Interviewer: An arginine sits among the phenylalanines of a helical stretch in our target, a bacterial NIPSNAP domain-containing protein.

The target sequence is: MVVERLVFQVKYGKDLVSVAKKGEKIFTKHGYRPGRVLTDLTGDMFTVVWENEWENLAEFEKMRQRMFDIPEFHSWFAEMEAVTEHGHRELWNVE

The starting nanobody is: EVQLVESGGGLVQPGGSLRLSCAASGRTFIIDRAGWYRQAPGKGRELVAGIHFISGRTGYADSVKGRFTISRDNAKNTLYLQMNSLRPEDTAVYYCAFKKNWFGPFREERVDYWGQGTLVTVSS

The predicted pose of the binder on its target:
Amino acid sequence: MVVERLVFQVKYGKDLVSVAKKGEKIFTKHGYRPGRVLTDLTGDMFTVVWENEWENLAEFEKMRQRMFDIPEFHSWFAEMEAVTEHGHRELWNVE
Amino acid sequence: EVQLVESGGGLVQPGGSLRLSCAASGRTFIIDRAGWYRQAPGKGRELVAGIHFISGRTGYADSVKGRFTISRDNAKNTLYLQMNSLRPEDTAVYYCAFKKNWFGPFREERVDYWGQGTLVTVSS
Repeated sequence: MVVERLVFQVKYGKDLVSVAKKGEKIFTKHGYRPGRVLTDLTGDMFTVVWENEWENLAEFEKMRQRMFDIPEFHSWFAEMEAVTEHGHRELWNVE
Repeated sequence: EVQLVESGGGLVQPGGSLRLSCAASGRTFIIDRAGWYRQAPGKGRELVAGIHFISGRTGYADSVKGRFTISRDNAKNTLYLQMNSLRPEDTAVYYCAFKKNWFGPFREERVDYWGQGTLVTVSS
């Protein structure tokens, strides 16, 4: 089990949560499990964390390759860029 | 890790063209952004062109806009820089660079992987 954690700082006045939820619908349409979207309760304001679970790294890698080939992901990625000040990906093993 | 190997540099006349390649291997699935940097003798390293892997969005330094084109072959994990209408001031060592950041502005501050560089000389 691999956890993907995407950590975003939201551009002032933008709604990243709504865009992330659009992304979950695209992933679900293509057979992937929905993740969960978290916002800051404490810590840095305007923080959105989006966590996804993958059976293994190979399944994560396959999803990444498919994103290159599916136009819905291209448009959605552009929407994500428009609301994101900064973001990064973490990958974690589940022991 | 990710390993980067540049090729395609060389000597070319002003007005000529070159195509640089950067072959990537290893854990490339963690890379979201890539770019080409250059360093002329006695100068700092500067961003020339960048690309977001998923969206395909590109950006260019003003000095090369309209003459240089960055692209990626997703299947081959290869980054390209097509350089047309080359000028003597384009003479530099060119480096490909890969970044792990998923989203955000094109910034030069956090390159996670560098290639070794390939020399481009534009001279009569």

How are substitutions in the nanobody judged?

Designer: Every structure and outcome comes from a computed prediction of the interface, not from an experiment. Numbering is sequential along each chain, not an antibody scheme.

Interviewer: Take I to G at position 31, D to E at position 32 and F to I at position 53. Does this variant keep, gain or lose binding?

Designer: It is predicted to lose binding. CDR1 gives up a hydrophobic side chain and lengthens an acid, while CDR2 loses a ring. Neither design has a reliable pose, so contacts cannot say why.

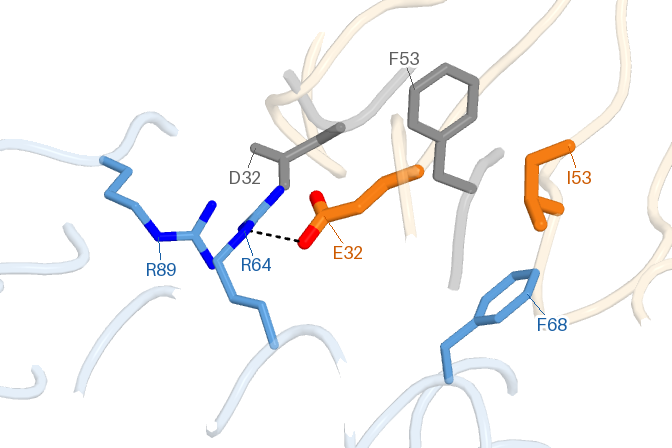
D to E at position 32 and F to I at position 53, old side chains gray and new orange, with target R64, F68 and R89 in blue. In every panel, a dashed line is a polar contact in that particular model; the text follows the consensus of the predictions, so the two can differ.

Interviewer: Should F to K at position 29 with N to S at position 101 be avoided?

Designer: Yes, predicted binding drops. CDR1 trades a ring for a positive charge and a polar CDR3 side chain shrinks, with placement still uncertain.

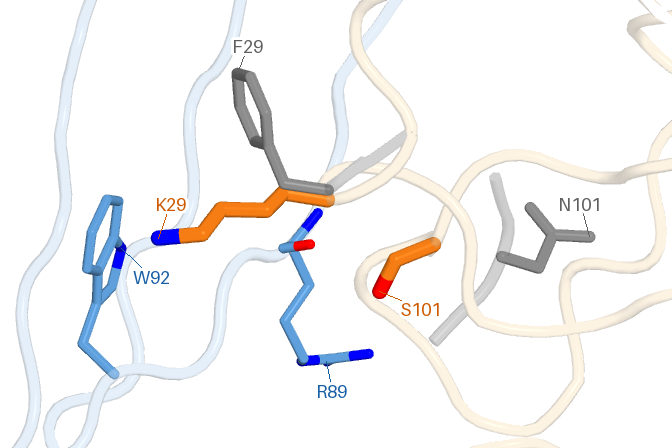
F to K at position 29 and N to S at position 101 near target R89 and W92, the old binder overlaid on the new pose.

Interviewer: Does W to Y at position 102 weaken or strengthen the grip?

Designer: It weakens the modelled grip. This CDR3 aromatic becomes smaller, but there are no dependable contacts to interpret.

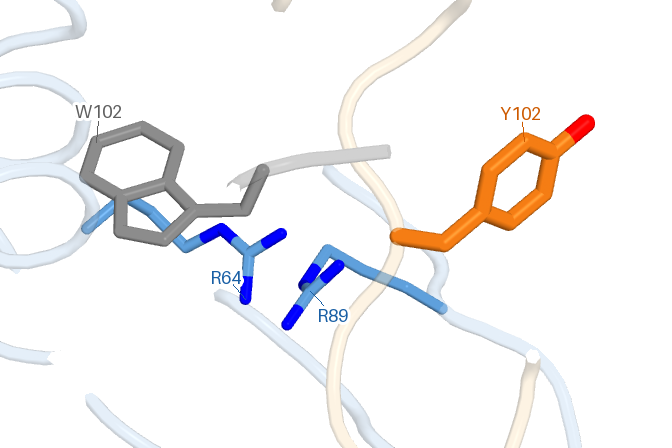
W to Y at position 102 near target R64 and R89, the old binder overlaid on the new pose.

Interviewer: What is expected of I to D at position 31 with H to N at position 52?

Designer: A likely loss of binding. CDR1 gains an acid and CDR2 swaps a ring for an amide, without a settled pose.

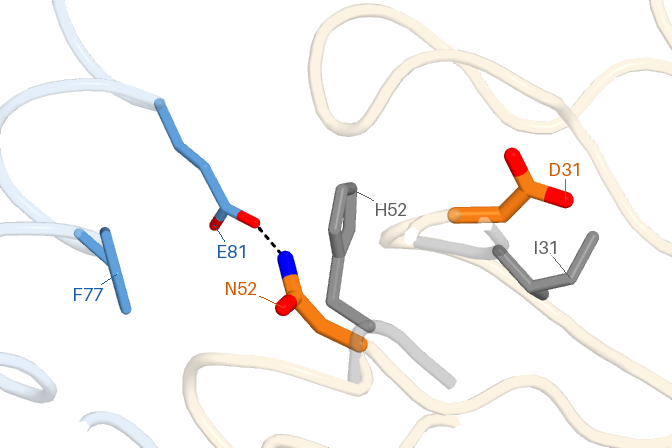
H to N at position 52 and I to D at position 31, with target F77 and E81.

Interviewer: Should I avoid combining D to G at position 32, F to E at position 53 and W to F at position 102?

Designer: Yes, computed binding falls. All three loops change and the docking stays unclear, so no single substitution takes the blame.

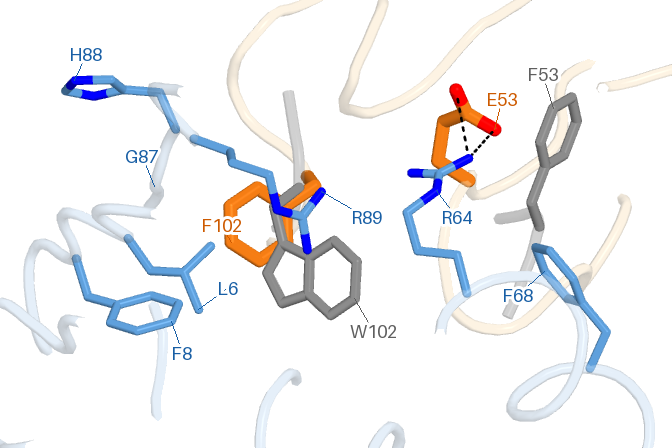
W to F at position 102 and F to E at position 53, with target residues including R64, F68 and R89.

Interviewer: How does the grip respond to F to R at position 29 plus W to Y at position 102?

Designer: It is predicted to weaken. A positive charge replaces one aromatic and another shrinks, again with no trustworthy pose.

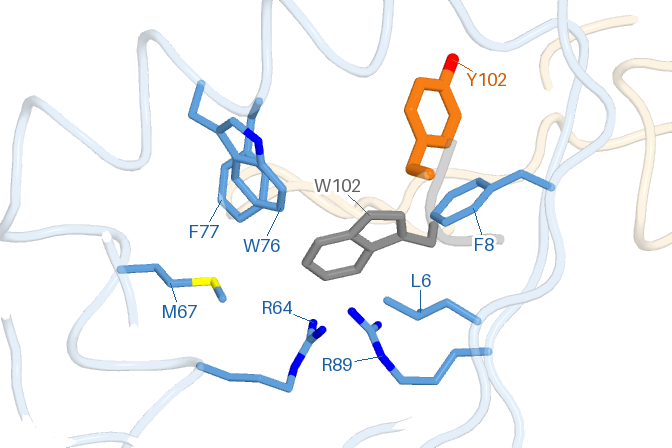
W to Y at position 102, with target residues including M67, W76 and F77.

Interviewer: Does F to M at position 103 keep, gain or lose binding?

Designer: A loss is expected. A flexible chain preserves this CDR3 position's hydrophobicity but not its flat shape, and its partners are uncertain.

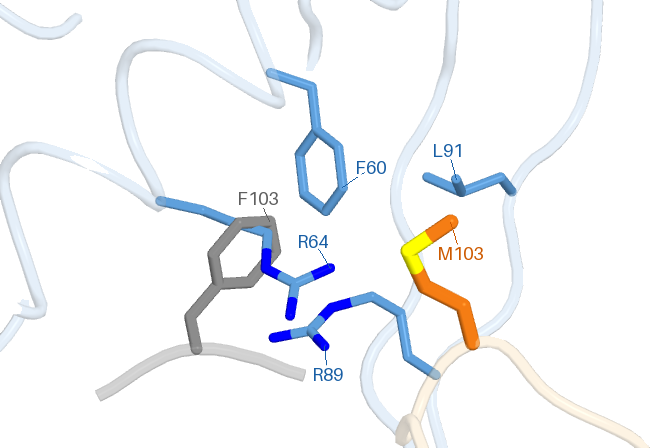
F to M at position 103 near target F60, R64, R89 and L91, the old binder overlaid on the new pose.

Interviewer: Should F to G at position 103 be avoided?

Designer: Yes, modelled binding drops. Glycine removes the side chain and frees the backbone, and the pose remains unresolved.

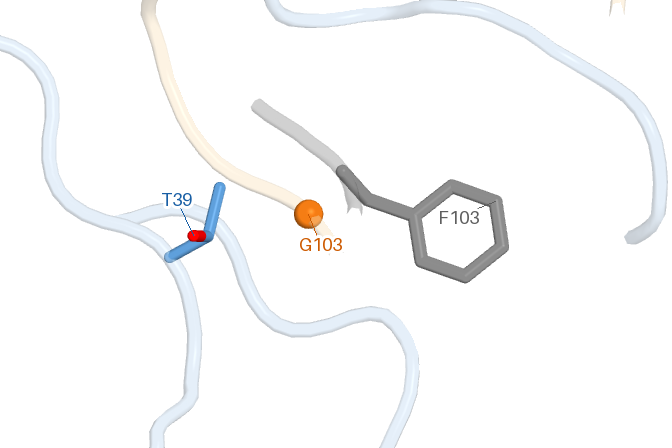
F to G at position 103 near target T39, the old binder overlaid on the new pose.

Interviewer: Do I to D at position 54, G to Y at position 104 and P to N at position 105 loosen or tighten the grip?

Designer: They loosen it in the prediction. CDR2 gains charge and CDR3 loses two residues that often shape turns, though no firm pose links either to the result.

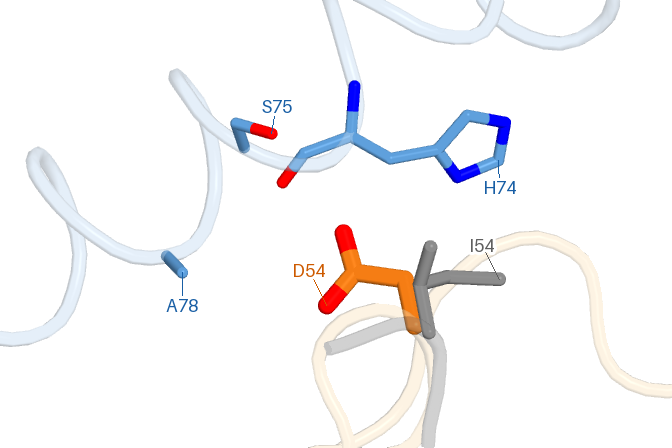
I to D at position 54 near target H74, S75 and A78, the old binder overlaid on the new pose.

Interviewer: Is binding kept, gained or lost with F to L at position 103?

Designer: Lost, by prediction, with placement still doubtful. Methionine, glycine and leucine all trail phenylalanine, suggesting that its ring matters. The starting design remains the current lead.

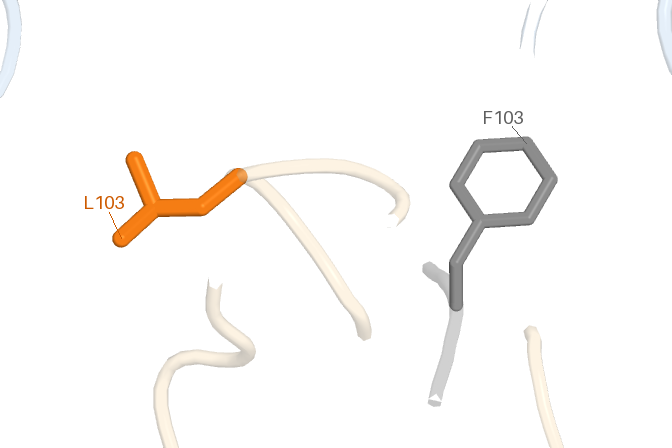
F to L at position 103, the old binder overlaid on the new pose, with no target residue close enough to draw.

Interviewer: Should I avoid F to R at position 29, R to Q at position 33 and E to D at position 109 together?

Designer: No, predicted binding rises greatly, and all three enter the current lead. A well-defined pose appears, with binder R29 resting against target E61 and making a backbone hydrogen bond to target R64, that helical arginine. Binder Q33 and D109 have no consistent target contact, but might influence loop shape, so the credit belongs to the combination.

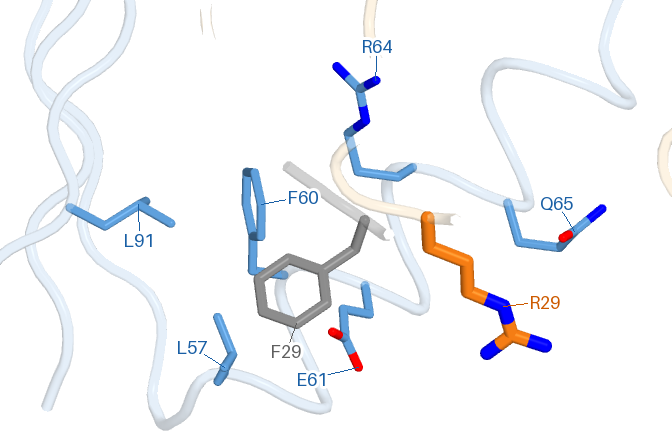
F to R at position 29, with target residues including E61, R64 and Q65.

Interviewer: On that background, do I to Q at position 30, I to A at position 31 and N to R at position 101 weaken or strengthen the grip?

Designer: They weaken the predicted grip sharply, and the pose becomes uncertain. In the current lead, I30 only brushes the target, I31 makes a backbone hydrogen bond to target R64, and N101 lies against target R89 and hydrogen bonds with it. An arginine there may be repelled, though that substitution is not isolated.

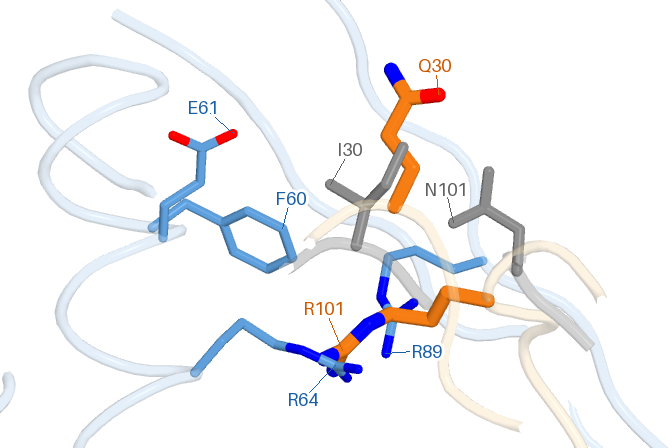
N to R at position 101 and I to Q at position 30, overlaid on the earlier pose, with target F60, E61, R64 and R89.

Interviewer: What happens to binding with R to G at position 29, D to I at position 32 and N to R at position 101?

Designer: A large loss is expected, with no reliable pose. Glycine removes the side chain lying against target E61, and isoleucine cannot make binder D32's salt bridges to target R64 and R89. Removing an acid while adding a positive charge plausibly suits these two arginines poorly.

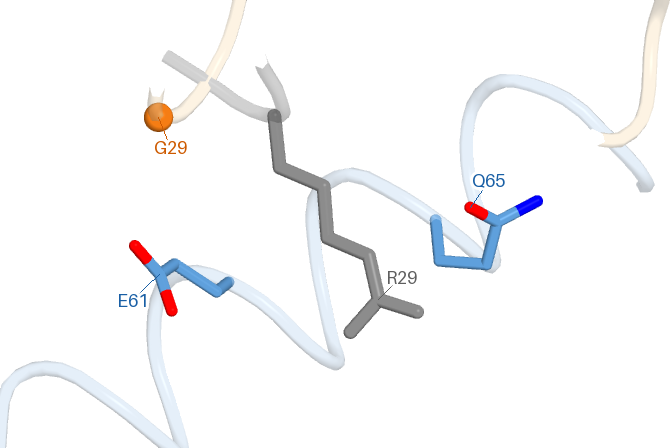
R to G at position 29, overlaid on the earlier pose, with target E61 and Q65.

Interviewer: Should W to Y at position 102 be avoided in the current lead?

Designer: No, it boosts predicted binding and is carried forward. Tryptophan packs against target H86 and G87, whereas tyrosine only grazes G87 and H88. Meanwhile, binder R29 gains contact with target Q65, so less bulk may let the nanobody settle better. The same substitution hurts the starting design, which shows that background matters.

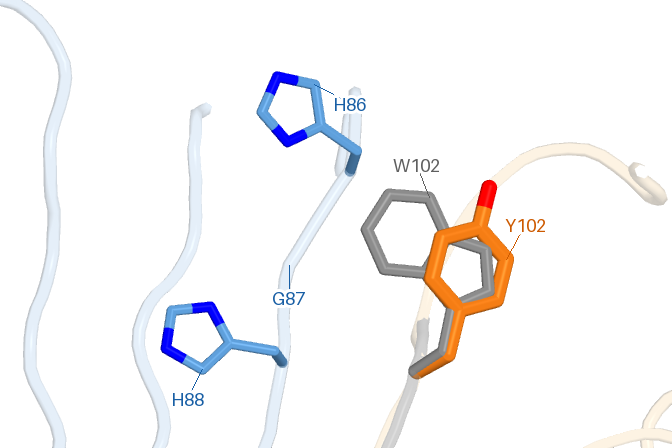
W to Y at position 102, with target H86, G87 and H88.

Interviewer: Does F to Y at position 103 weaken or strengthen the grip?

Designer: It weakens the computed grip. Phenylalanine nestles against target L6, F8, G87, H88 and R89, bonding backbone to backbone with G87. Tyrosine keeps most of that, reaches target F77 and trades packing against R89 for a hydrogen bond. Its hydroxyl may be costly to bury in this largely hydrophobic spot.

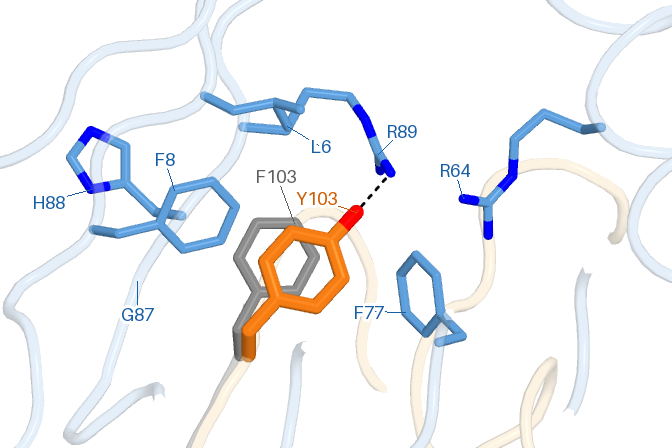
F to Y at position 103, with target residues including L6, F8, F77 and R89.

Interviewer: Does S to E at position 55 keep, gain or lose binding?

Designer: It is predicted to lose a great deal, along with the defined pose. The serine fits against target F77 and A78 and hydrogen bonds to target E81. Glutamate probably crowds that helix and sets one negative charge against another.

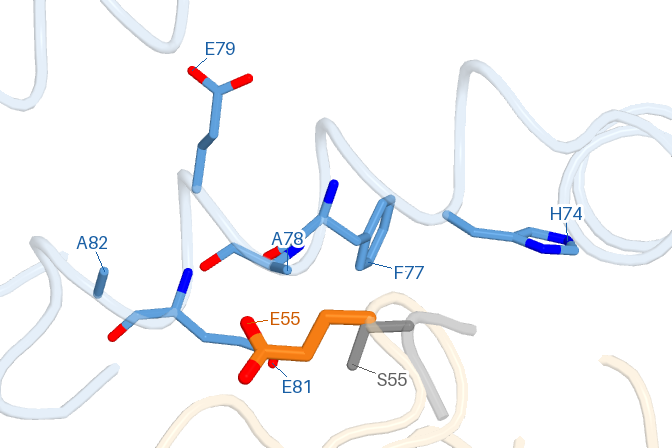
S to E at position 55, overlaid on the earlier pose, with target residues including F77, A78 and E81.

Interviewer: Should F to L at position 53 with Y to Q at position 102 be avoided?

Designer: No, modelled binding improves, and both join the current lead. Local contacts do not explain it: leucine meets target F68 as phenylalanine does, and glutamine skims target G87 and H88 like tyrosine. Elsewhere, binder I30, R57 and F103 gain packing against target E61, E81 and F77 respectively, suggesting that the pair allows a closer overall fit.

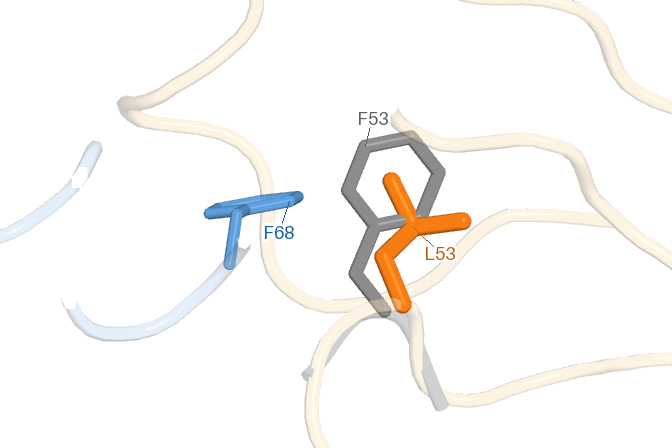
F to L at position 53, with target F68.

Interviewer: Do L to V at position 53, N to Y at position 101 and P to Y at position 105 loosen or tighten the grip?

Designer: They greatly loosen the predicted grip, leaving no dependable pose. Valine may fall short of target F68, tyrosine may disrupt the asparagine's bonds to target R89, and replacing a proline that scarcely meets target E85 may reshape CDR3. These effects cannot be separated.

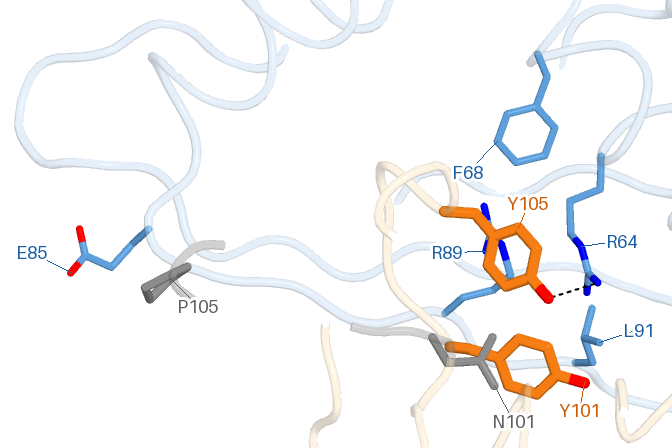
N to Y at position 101 and P to Y at position 105, with target residues including E85 and R89.

Interviewer: Which design is best overall?

Designer: The current lead, with R29, Q33, L53, Q102 and D109, is predicted to bind far better than the start, through a confidently modelled interface.

Its sequence is: EVQLVESGGGLVQPGGSLRLSCAASGRTRIIDQAGWYRQAPGKGRELVAGIHLISGRTGYADSVKGRFTISRDNAKNTLYLQMNSLRPEDTAVYYCAFKKNQFGPFREDRVDYWGQGTLVTVSS

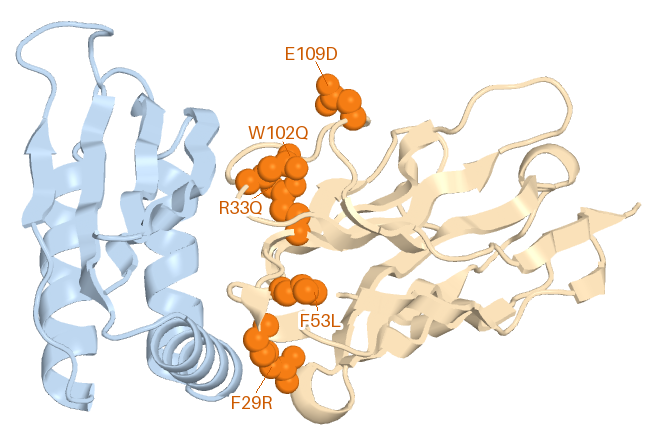
The final complex, target pale blue and binder pale orange, with side chains that differ from the start as orange spheres.

Interviewer: What does this target want from a binder?

Designer: In CDR1, the predictions favor complementary charges: an acid at position 32 for target R64 and R89, an arginine at 27 for target E61, and another at 29 lying along target R64, Q65 and F68.

In CDR2, they favor hydrophobic side chains at 53 and 54 against target F68, with H52 and I54 covering target F77. A small polar residue at 55 and an arginine at 57 engage target E81.

In CDR3, they favor asparagine at 101 and phenylalanine at 103, whose backbones pair with the target strand at R89 and G87 while the ring meets target L6, F8 and F77. In this pose, binder position 102 needs no large aromatic.

They argue against glutamate at binder position 55, against methionine, glycine, leucine or tyrosine at 103, and against combinations that remove the acid at 32 or put a bulky residue at 101.